The target is the Brassica protein BnaAnng23220D, possibly a single domain of it.

Target sequence: MEGSSKKMMKRPIEEVYGCDAAEGFNKGKKETVEHYRALLRLSNEYRLSENDWNLASSKANSIAVQIELLEDIIKADGKFDLTAELEKLKEEHSEAEGMLADVKVKVPDWDKLGESWLHHE

Starting minibinder: LRVRFEHHFSLETRRMVMISVAMLEKLNLSAEERREMLNIAYGERFGLDFELDGDELIVLKRPN

Backbone model:
């Protein structure tokens, strides 16, 4: 309910004596609200999944920086035995890259949604 | 952890340095060892210079 029923009194539909016209108007409003809710849900899913991608990407990049640093230290100065830590970081990087590859960014088909919306509006 | 950037540096450069400093602190390196390793890793490749001022690590651009 409810239709911005205040607007209904300005249209011939509400001036018609049958209740079928009022039902059509309210059904149209309900469908519009349902479209709006669907767009919000899809937009939120996109935002959350994009955030997941950004977090996974940032993690993988951080580990890559640390790997490069340890490799440079090992090459330049043999007094630090960092081989075990380097191998641990390489395993963590592989896991982080796998997680990043598994992230699915839920991009709405904006063209199809916009096309359908325009036809019904 | 006290790091000071003497010049304008990109967000990527600042992030790289801070990740590296945190890693070096976990390895229990002295402040001078951390400075030395950073100059080895990033000096020539990125045109950076690392100095100590007391407990503070100073990040500079190499002259070119």
């Amino acid at each position: 309910m409810e239709g911005s029923s205040k607007k209904m009194m300005k249209r011939p539909i509400e001036e018609v004596y049958g209740c079928d016209a009022a039902e059509g108007f309210n059904k149209g409003k309900k469908e519009t609200v349902e479209h709006y809710r669907a767009l919000l849900r899809l937009s939120n899913e996109y935002r959350l999944s994009e955030n997941d991608w950004n977090l996974a990407s940032s993690k993988a990049n951080s580990i890559a920086v640390q790997i490069e640093l340890l490799e440079d230290i090992i090459k330049a100065d043999g007094k630090f035995d960092l081989t075990a830590e380097l191998e641990k970081l390489k395993e963590e990087h592989s896991e982080a890259e796998g997680m990043l590859a598994d992230v699915k960014v839920k991009v709405p088909d904006w063209d199809k949604l916009g096309e359908s919306w325009l036809h019904h509006e | 952890l006290r790091v000071r950037f003497e010049h304008h540096f990109s967000l990527e450069t600042r992030r790289m340095v801070m990740i590296s400093v945190a890693m070096l602190e976990k390895l229990n390196l002295s402040a001078e060892e951390r400075r030395e390793m950073l100059n080895i890793a990033y000096g020539e490749r990125f045109g950076l210079d690392f100095e100590l001022d007391g407990d503070e690590l100073i990040v500079l651009k190499r002259p070119n």

All structures and binding outcomes here are computed predictions, not laboratory measurements.

The first step, p.Ser20Ala/p.Met37Leu, ranks far below the starting design. In the binder, Ser20 on helix 1 grazes target Val65 and Leu69, while Met37 on helix 2 rests against target Ile73. The variant cannot be placed reliably, so its contacts are unknown, and neither change can be singled out.

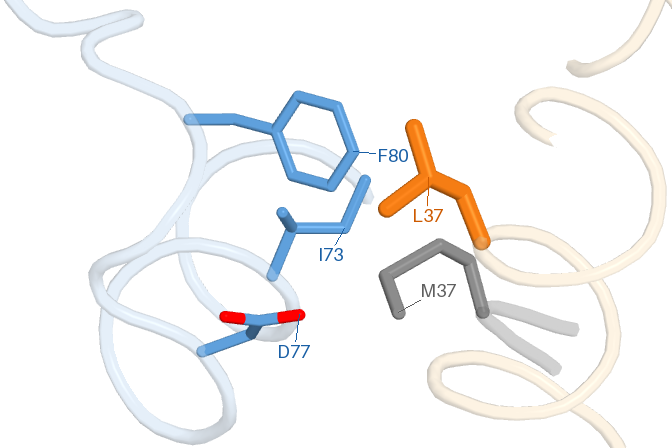
Binder change p.Met37Leu, old side chain gray and new orange, with target Ile73, Asp77 and Phe80 in blue. Each close-up shows one of several predicted models, with close polar atoms joined by dashes; the text follows the consensus of the predictions, so the two can differ.

On its own, p.Ile19Leu is predicted to diminish binding sharply. Binder Ile19, on helix 1, lies against target Ser62, Val65 and Gln66. Leucine keeps the size and hydrophobicity but branches differently, and no dependable pose emerges, suggesting that shape matters here.

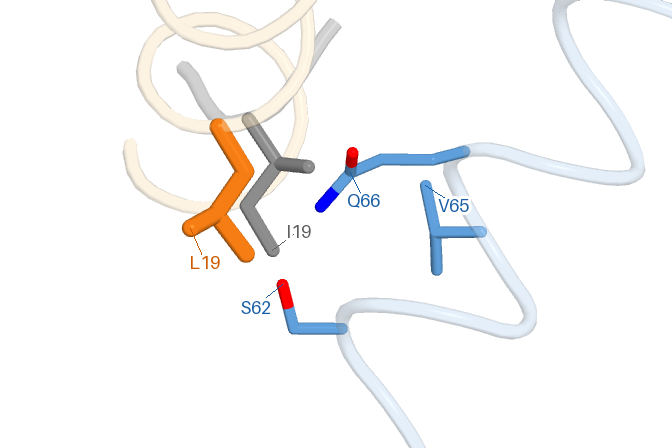
Change p.Ile19Leu beside target Ser62, Val65 and Gln66.

The combination p.Ile19His/p.Ser20Gln/p.Ala41Lys greatly underperforms in silico. It puts polar groups near the target's hydrophobic Val65 and Leu69, including a long lysine where helix 2's Ala41 skims target Leu69 and Asp72. Polarity or crowding may be responsible, but the new arrangement is uncertain.

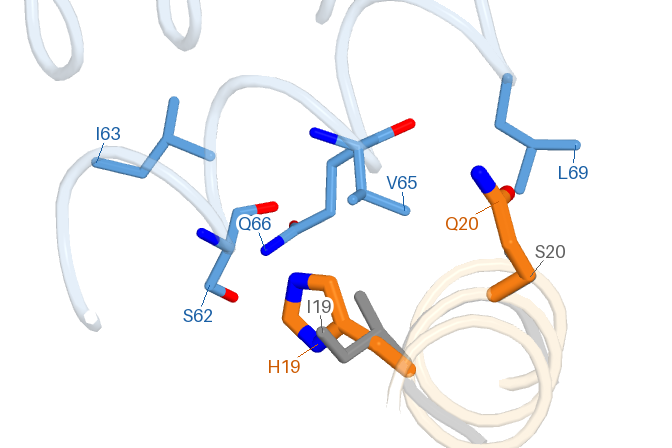
Changes p.Ile19His/p.Ser20Gln overlaid on the earlier pose, near target Ser62, Val65, Gln66 and Leu69.

With p.Ser20Tyr/p.Glu33Asn/p.Ile40Val comes a large predicted loss. On helix 2, Glu33 only brushes target Phe80, and Ile40 target Asp72 and Ala76. A bulky ring at binder position 20 could hold the helices off the target, though no trustworthy pose confirms this.

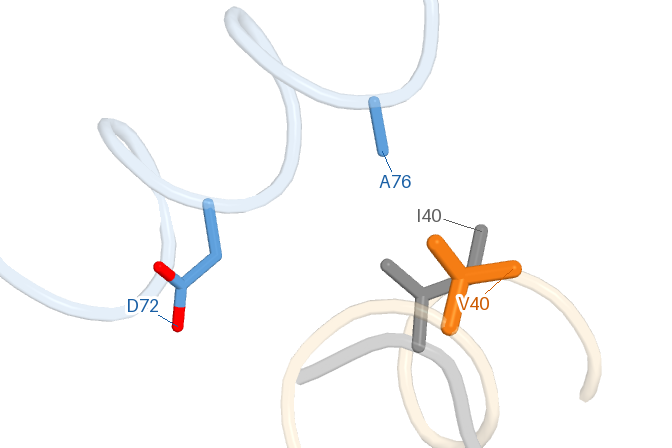
Change p.Ile40Val on the earlier pose, with target Asp72 and Ala76.

Next, p.Ile40Phe/p.Ala41Leu/p.Tyr42Trp ranks far lower. The original helix 2 residues meet the target lightly, Tyr42 at target Val65 and Leu69. All the replacements are larger and the binder's placement becomes unclear, so light contact may not mean spare room.

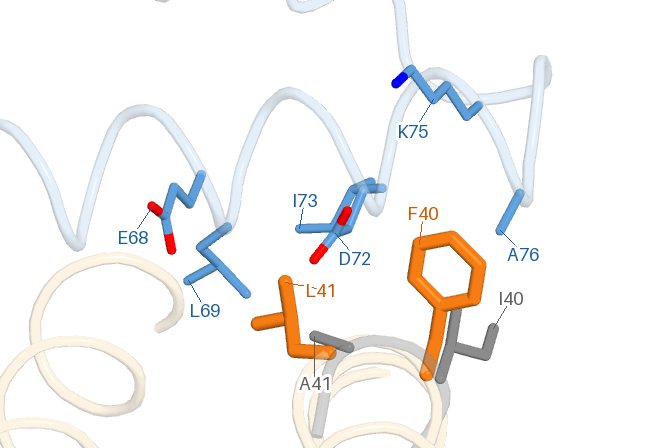
Changes p.Ile40Phe/p.Ala41Leu on the earlier pose, near target Leu69, Asp72 and Ala76.

The change p.Arg45Lys is predicted to boost binding, and this variant replaces the start as the running best. Lysine keeps this binder loop position's salt bridges to target Glu68 and Asp72. Elsewhere, binder Glu36 no longer lies close to the like-charged target Asp77. Reduced repulsion may contribute, or lysine may simply fit the acidic pair better.

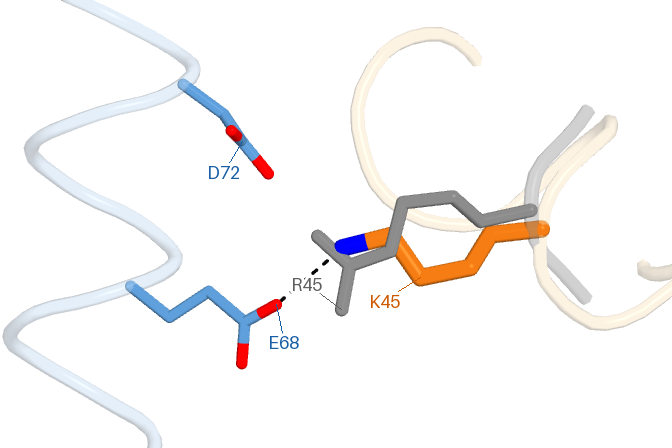
Change p.Arg45Lys with target Glu68 and Asp72.

Against this Lys45 design, p.Ile19Val underperforms heavily in silico. Valine retains isoleucine's branching but offers one carbon less to target Ser62, Val65 and Gln66, and the pose becomes unreliable. Together with the leucine result, this suggests that both reach and shape count.

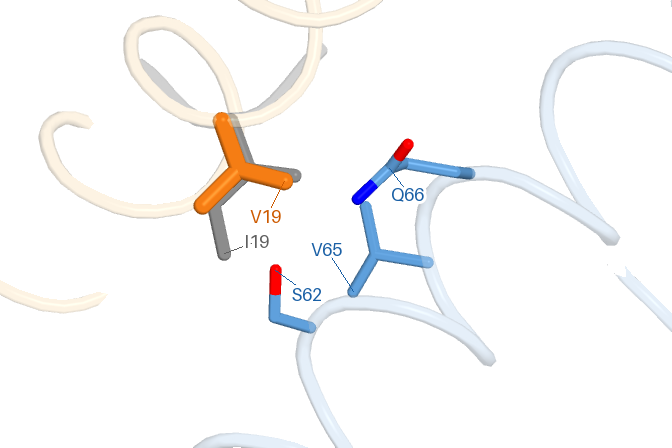
Change p.Ile19Val beside target Ser62, Val65 and Gln66.

The step p.Ser20Thr/p.Met23Tyr/p.Tyr42Glu gives a steep predicted loss. Flexible Met23 on helix 1 nestles against target Gln66, Leu69 and Leu70. A rigid ring may fit there poorly, and glutamate at binder position 42 would bring charge toward target Val65 and Leu69. Without a credible pose, both explanations remain tentative.

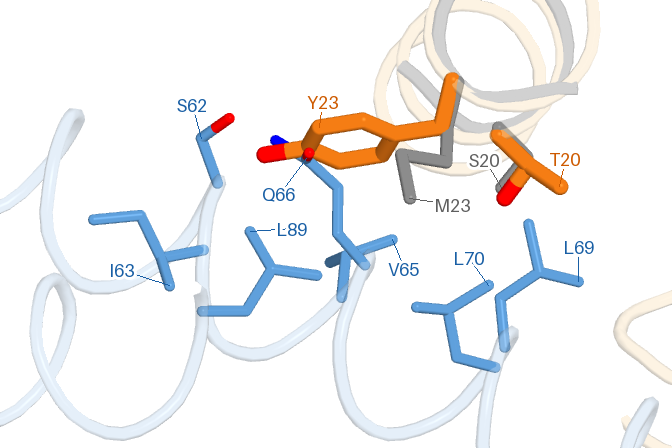
Changes p.Ser20Thr/p.Met23Tyr on the earlier pose, near target Val65, Gln66, Leu69 and Leu70.

Introducing p.Arg15Pro/p.Ile19Phe/p.Leu29Ile is predicted to diminish binding greatly. In the running best, Arg15 on helix 1 hydrogen-bonds to target Ser58 and Asn61, and loop residue Leu29 leans on target Phe80. Proline cannot make those bonds and may distort the helix, but the other changes could also explain why the variant has no clear placement.

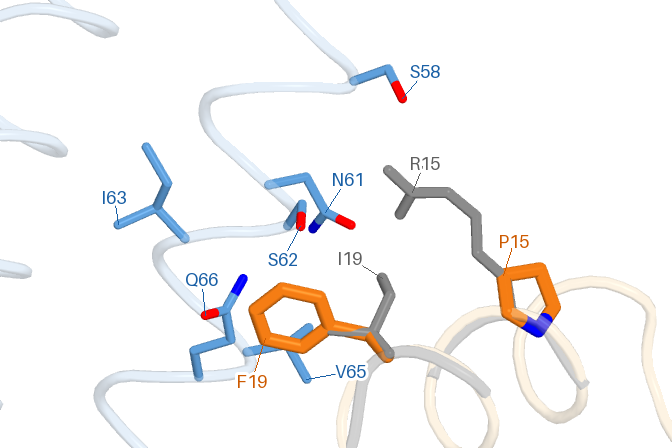
Changes p.Arg15Pro/p.Ile19Phe on the earlier pose, near target Ser58, Asn61, Ser62 and Val65.

The pair p.Leu24Val/p.Lys45Ile ranks much lower. Valine shortens the helix 1 side chain that meets target Leu69, and isoleucine removes the charge that pairs with target Glu68 and Asp72. Either could account for the poorly defined complex.

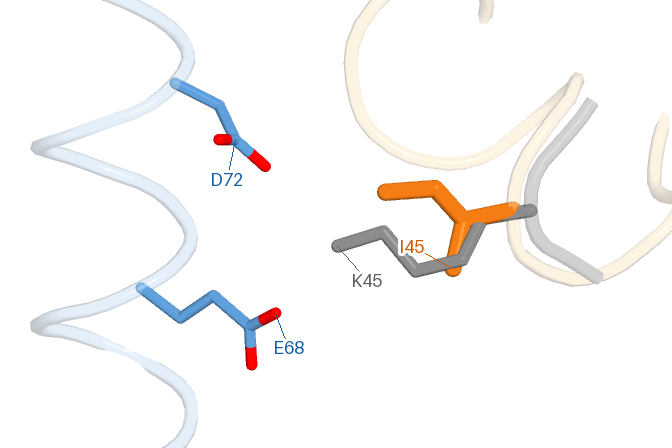
Change p.Lys45Ile on the earlier pose, with target Glu68 and Asp72.

By itself, p.Tyr42Ser brings a large predicted loss. The binder tyrosine's faint contact with target Val65 and Leu69 does not explain this, and the variant's pose is uncertain. The ring may help support the binder's own fold.

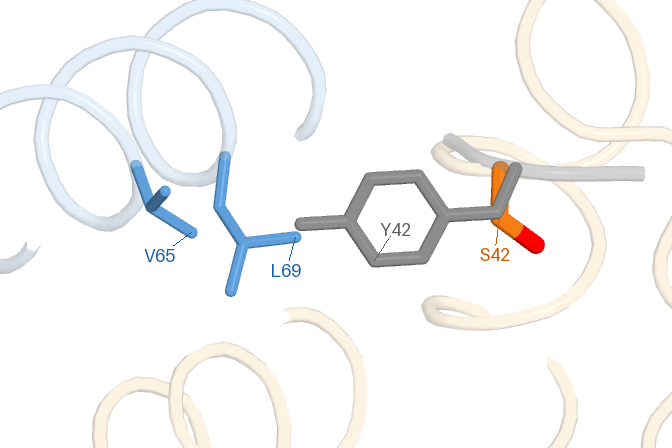
Change p.Tyr42Ser on the earlier pose, with target Val65 and Leu69.

The step p.Ile19Arg/p.Leu24Phe/p.Leu29Phe ranks about level with the running best and is not kept. The binder shifts: Arg19 hydrogen-bonds to target Ser62, Phe24 meets target Leu70 and Ile73 instead of Leu69, and Phe29 reaches target Leu82 as well as Phe80. Binder Glu33 and Glu36 settle against target Phe80, and Glu36 forms a salt bridge with target Lys79. However, binder Arg15 loses its bonds to target Ser58, and binder Met23 leaves target Gln66. The gains and losses appear to cancel.

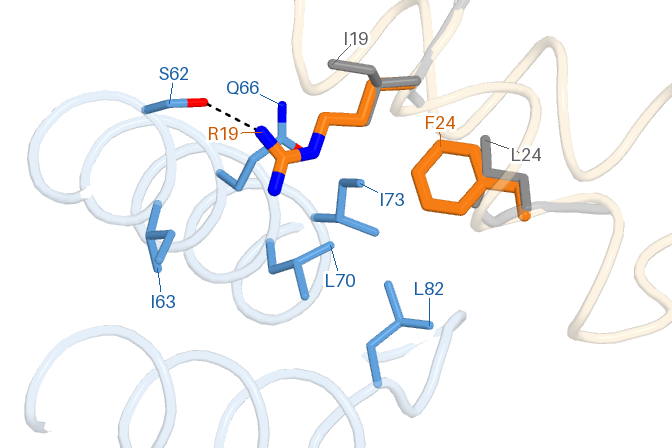
Changes p.Ile19Arg/p.Leu24Phe, the old binder overlaid on the new pose, with target Ser62, Leu70 and Ile73.

In silico, p.Ile19Glu/p.Glu33Gln/p.Met37Ala underperforms by a wide margin. It puts a charge at a helix 1 packing position and removes most of the helix 2 side chain that covers target Ile73. Lost hydrophobic contact is a plausible cause, although the new contacts cannot be established.

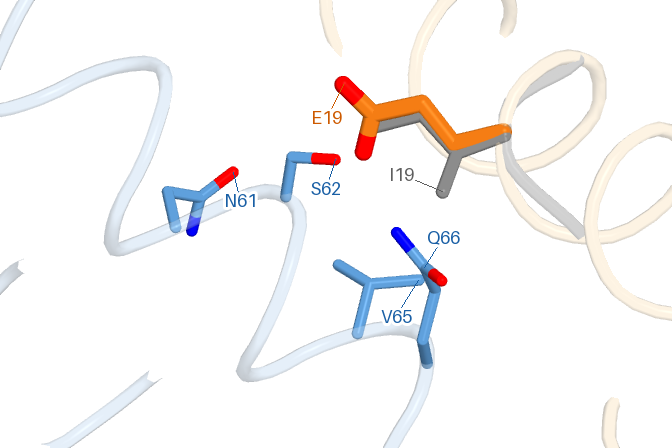
Change p.Ile19Glu on the earlier pose, near target Ser62, Val65 and Gln66.

Together, p.Ser20Gly/p.Met23Leu are predicted to boost binding greatly, and both join Lys45 in the running best. Binder Gly20 just skims target Leu69, while Leu23 keeps target Gln66 and Leu70 and trades Leu69 for Leu89. Binder Ile40 now rests on target Asp77, and binder Glu36 gains a salt bridge to target Lys79 despite nearing Asp77 again. Removing the serine side chain may let the helices settle more snugly, but the two changes are not tested separately.

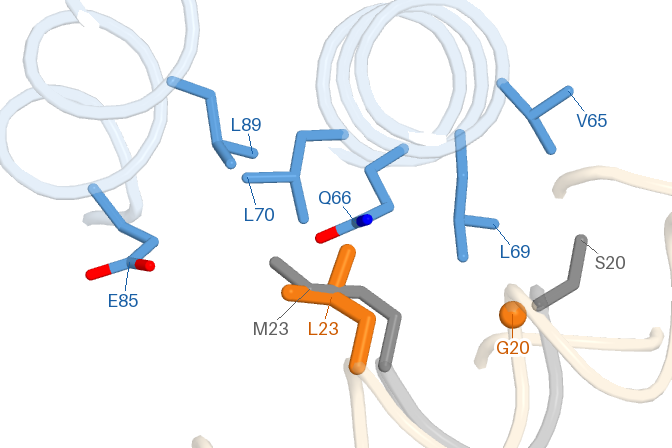
Changes p.Ser20Gly/p.Met23Leu with target Gln66, Leu69, Leu70 and Leu89.

On that background, p.Met16Ile/p.Met37Tyr/p.Ile40Asn ranks far lower. Beforehand, Met16 on helix 1 grazes target Val65, Met37 lies against target Ile73 and Phe80, and Ile40 against target Asp77. Tyrosine may be too bulky and asparagine may pack less well, though the variant yields no firm pose to check.

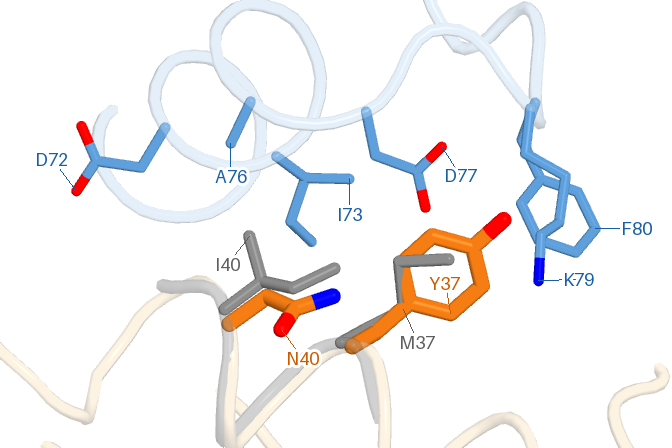
Changes p.Met37Tyr/p.Ile40Asn on the earlier pose, near target Ile73, Asp77 and Phe80.

The single change p.Met37Gln causes a large predicted loss. Glutamine is close to methionine in length but would present a polar amide to target Ile73 and Phe80, and the binder no longer docks convincingly. This position appears to need a hydrophobic side chain.

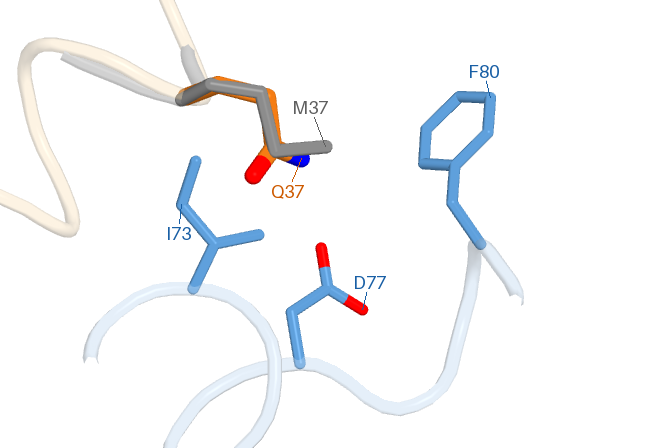
Change p.Met37Gln on the earlier pose, with target Ile73, Asp77 and Phe80.

The step p.Glu33Leu/p.Met37Ile strongly underperforms in silico. Both original binder residues press against target Phe80, and the variant's contacts are uncertain. Hydrophobicity alone seems insufficient: isoleucine's branch near the backbone may suit helix 2 poorly, or losing Glu33 may be costly.

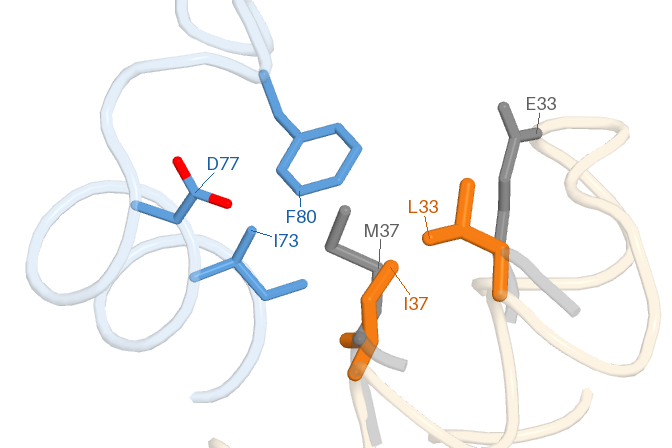
Changes p.Glu33Leu/p.Met37Ile with target Ile73, Asp77 and Phe80.

The combination p.Leu1Gln/p.Lys26Arg/p.Met37Leu outperforms the running best in silico and is kept. Binder position 1 has no lasting target contact before or after. On helix 1, Arg26 hydrogen-bonds to target Gln66, where lysine had no steady partner, and Arg15 picks up its bond to target Asn61 again. Binder Leu37 preserves the packing against target Ile73 and Phe80. The added hydrogen bonds may explain the gain, though no change is isolated. Leucine's acceptance here hints that Ala20, or the different background, lies behind the first step's loss.

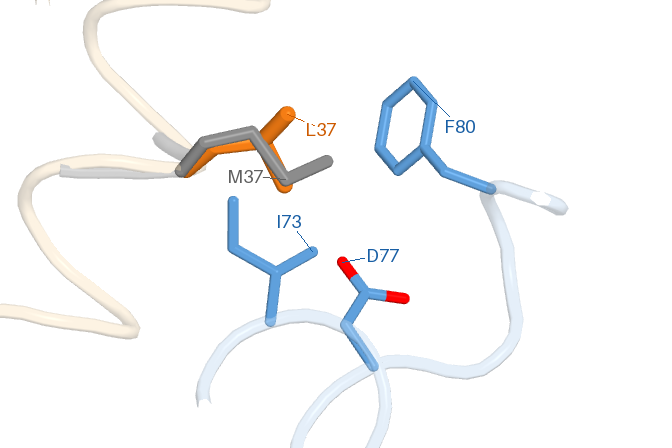
Change p.Met37Leu with target Ile73, Asp77 and Phe80.

The overall best design carries p.Leu1Gln/p.Ser20Gly/p.Met23Leu/p.Lys26Arg/p.Met37Leu/p.Arg45Lys. It ranks far above the start, and its interface is predicted with confidence.

Final sequence: QRVRFEHHFSLETRRMVMIGVALLERLNLSAEERRELLNIAYGEKFGLDFELDGDELIVLKRPN

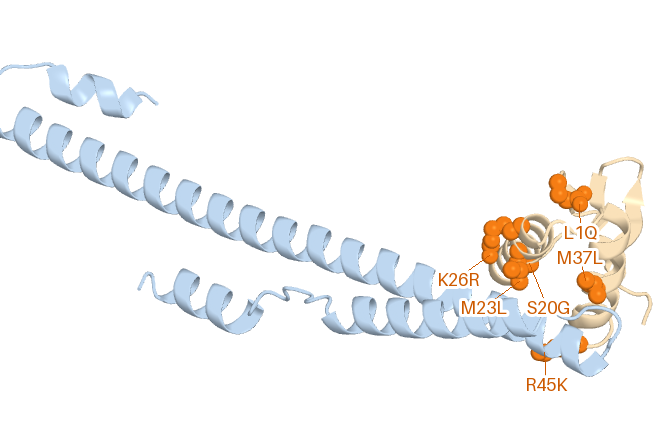
The final complex, target pale blue and binder pale orange, with side chains that differ from the start as orange spheres.

The predictions favor a closely fitted hydrophobic face with polar contacts around it. On binder helix 1, that means Ile19 against target Ser62, Val65 and Gln66, leucines at 23 and 24 against target Leu70 and Leu69 respectively, and probably glycine at 20. Binder Leu29, Glu33 and a leucine or methionine at 37 cover the target's Ile73 and Phe80 patch, while Tyr42 meets target Leu69 and Leu27 meets target Glu85. Binder Arg15 and Arg26 supply hydrogen bonds to target Ser58, Asn61 and Gln66, and lysine is preferred over arginine at 45, opposite target Glu68 and Asp72.

The predictions most clearly disfavor leucine or valine at binder position 19, glutamine at 37 and serine at 42. Less directly, combined changes argue against enlarging position 20, adding bulk at 40 to 42, placing proline at 15 or removing the positive charge at 45.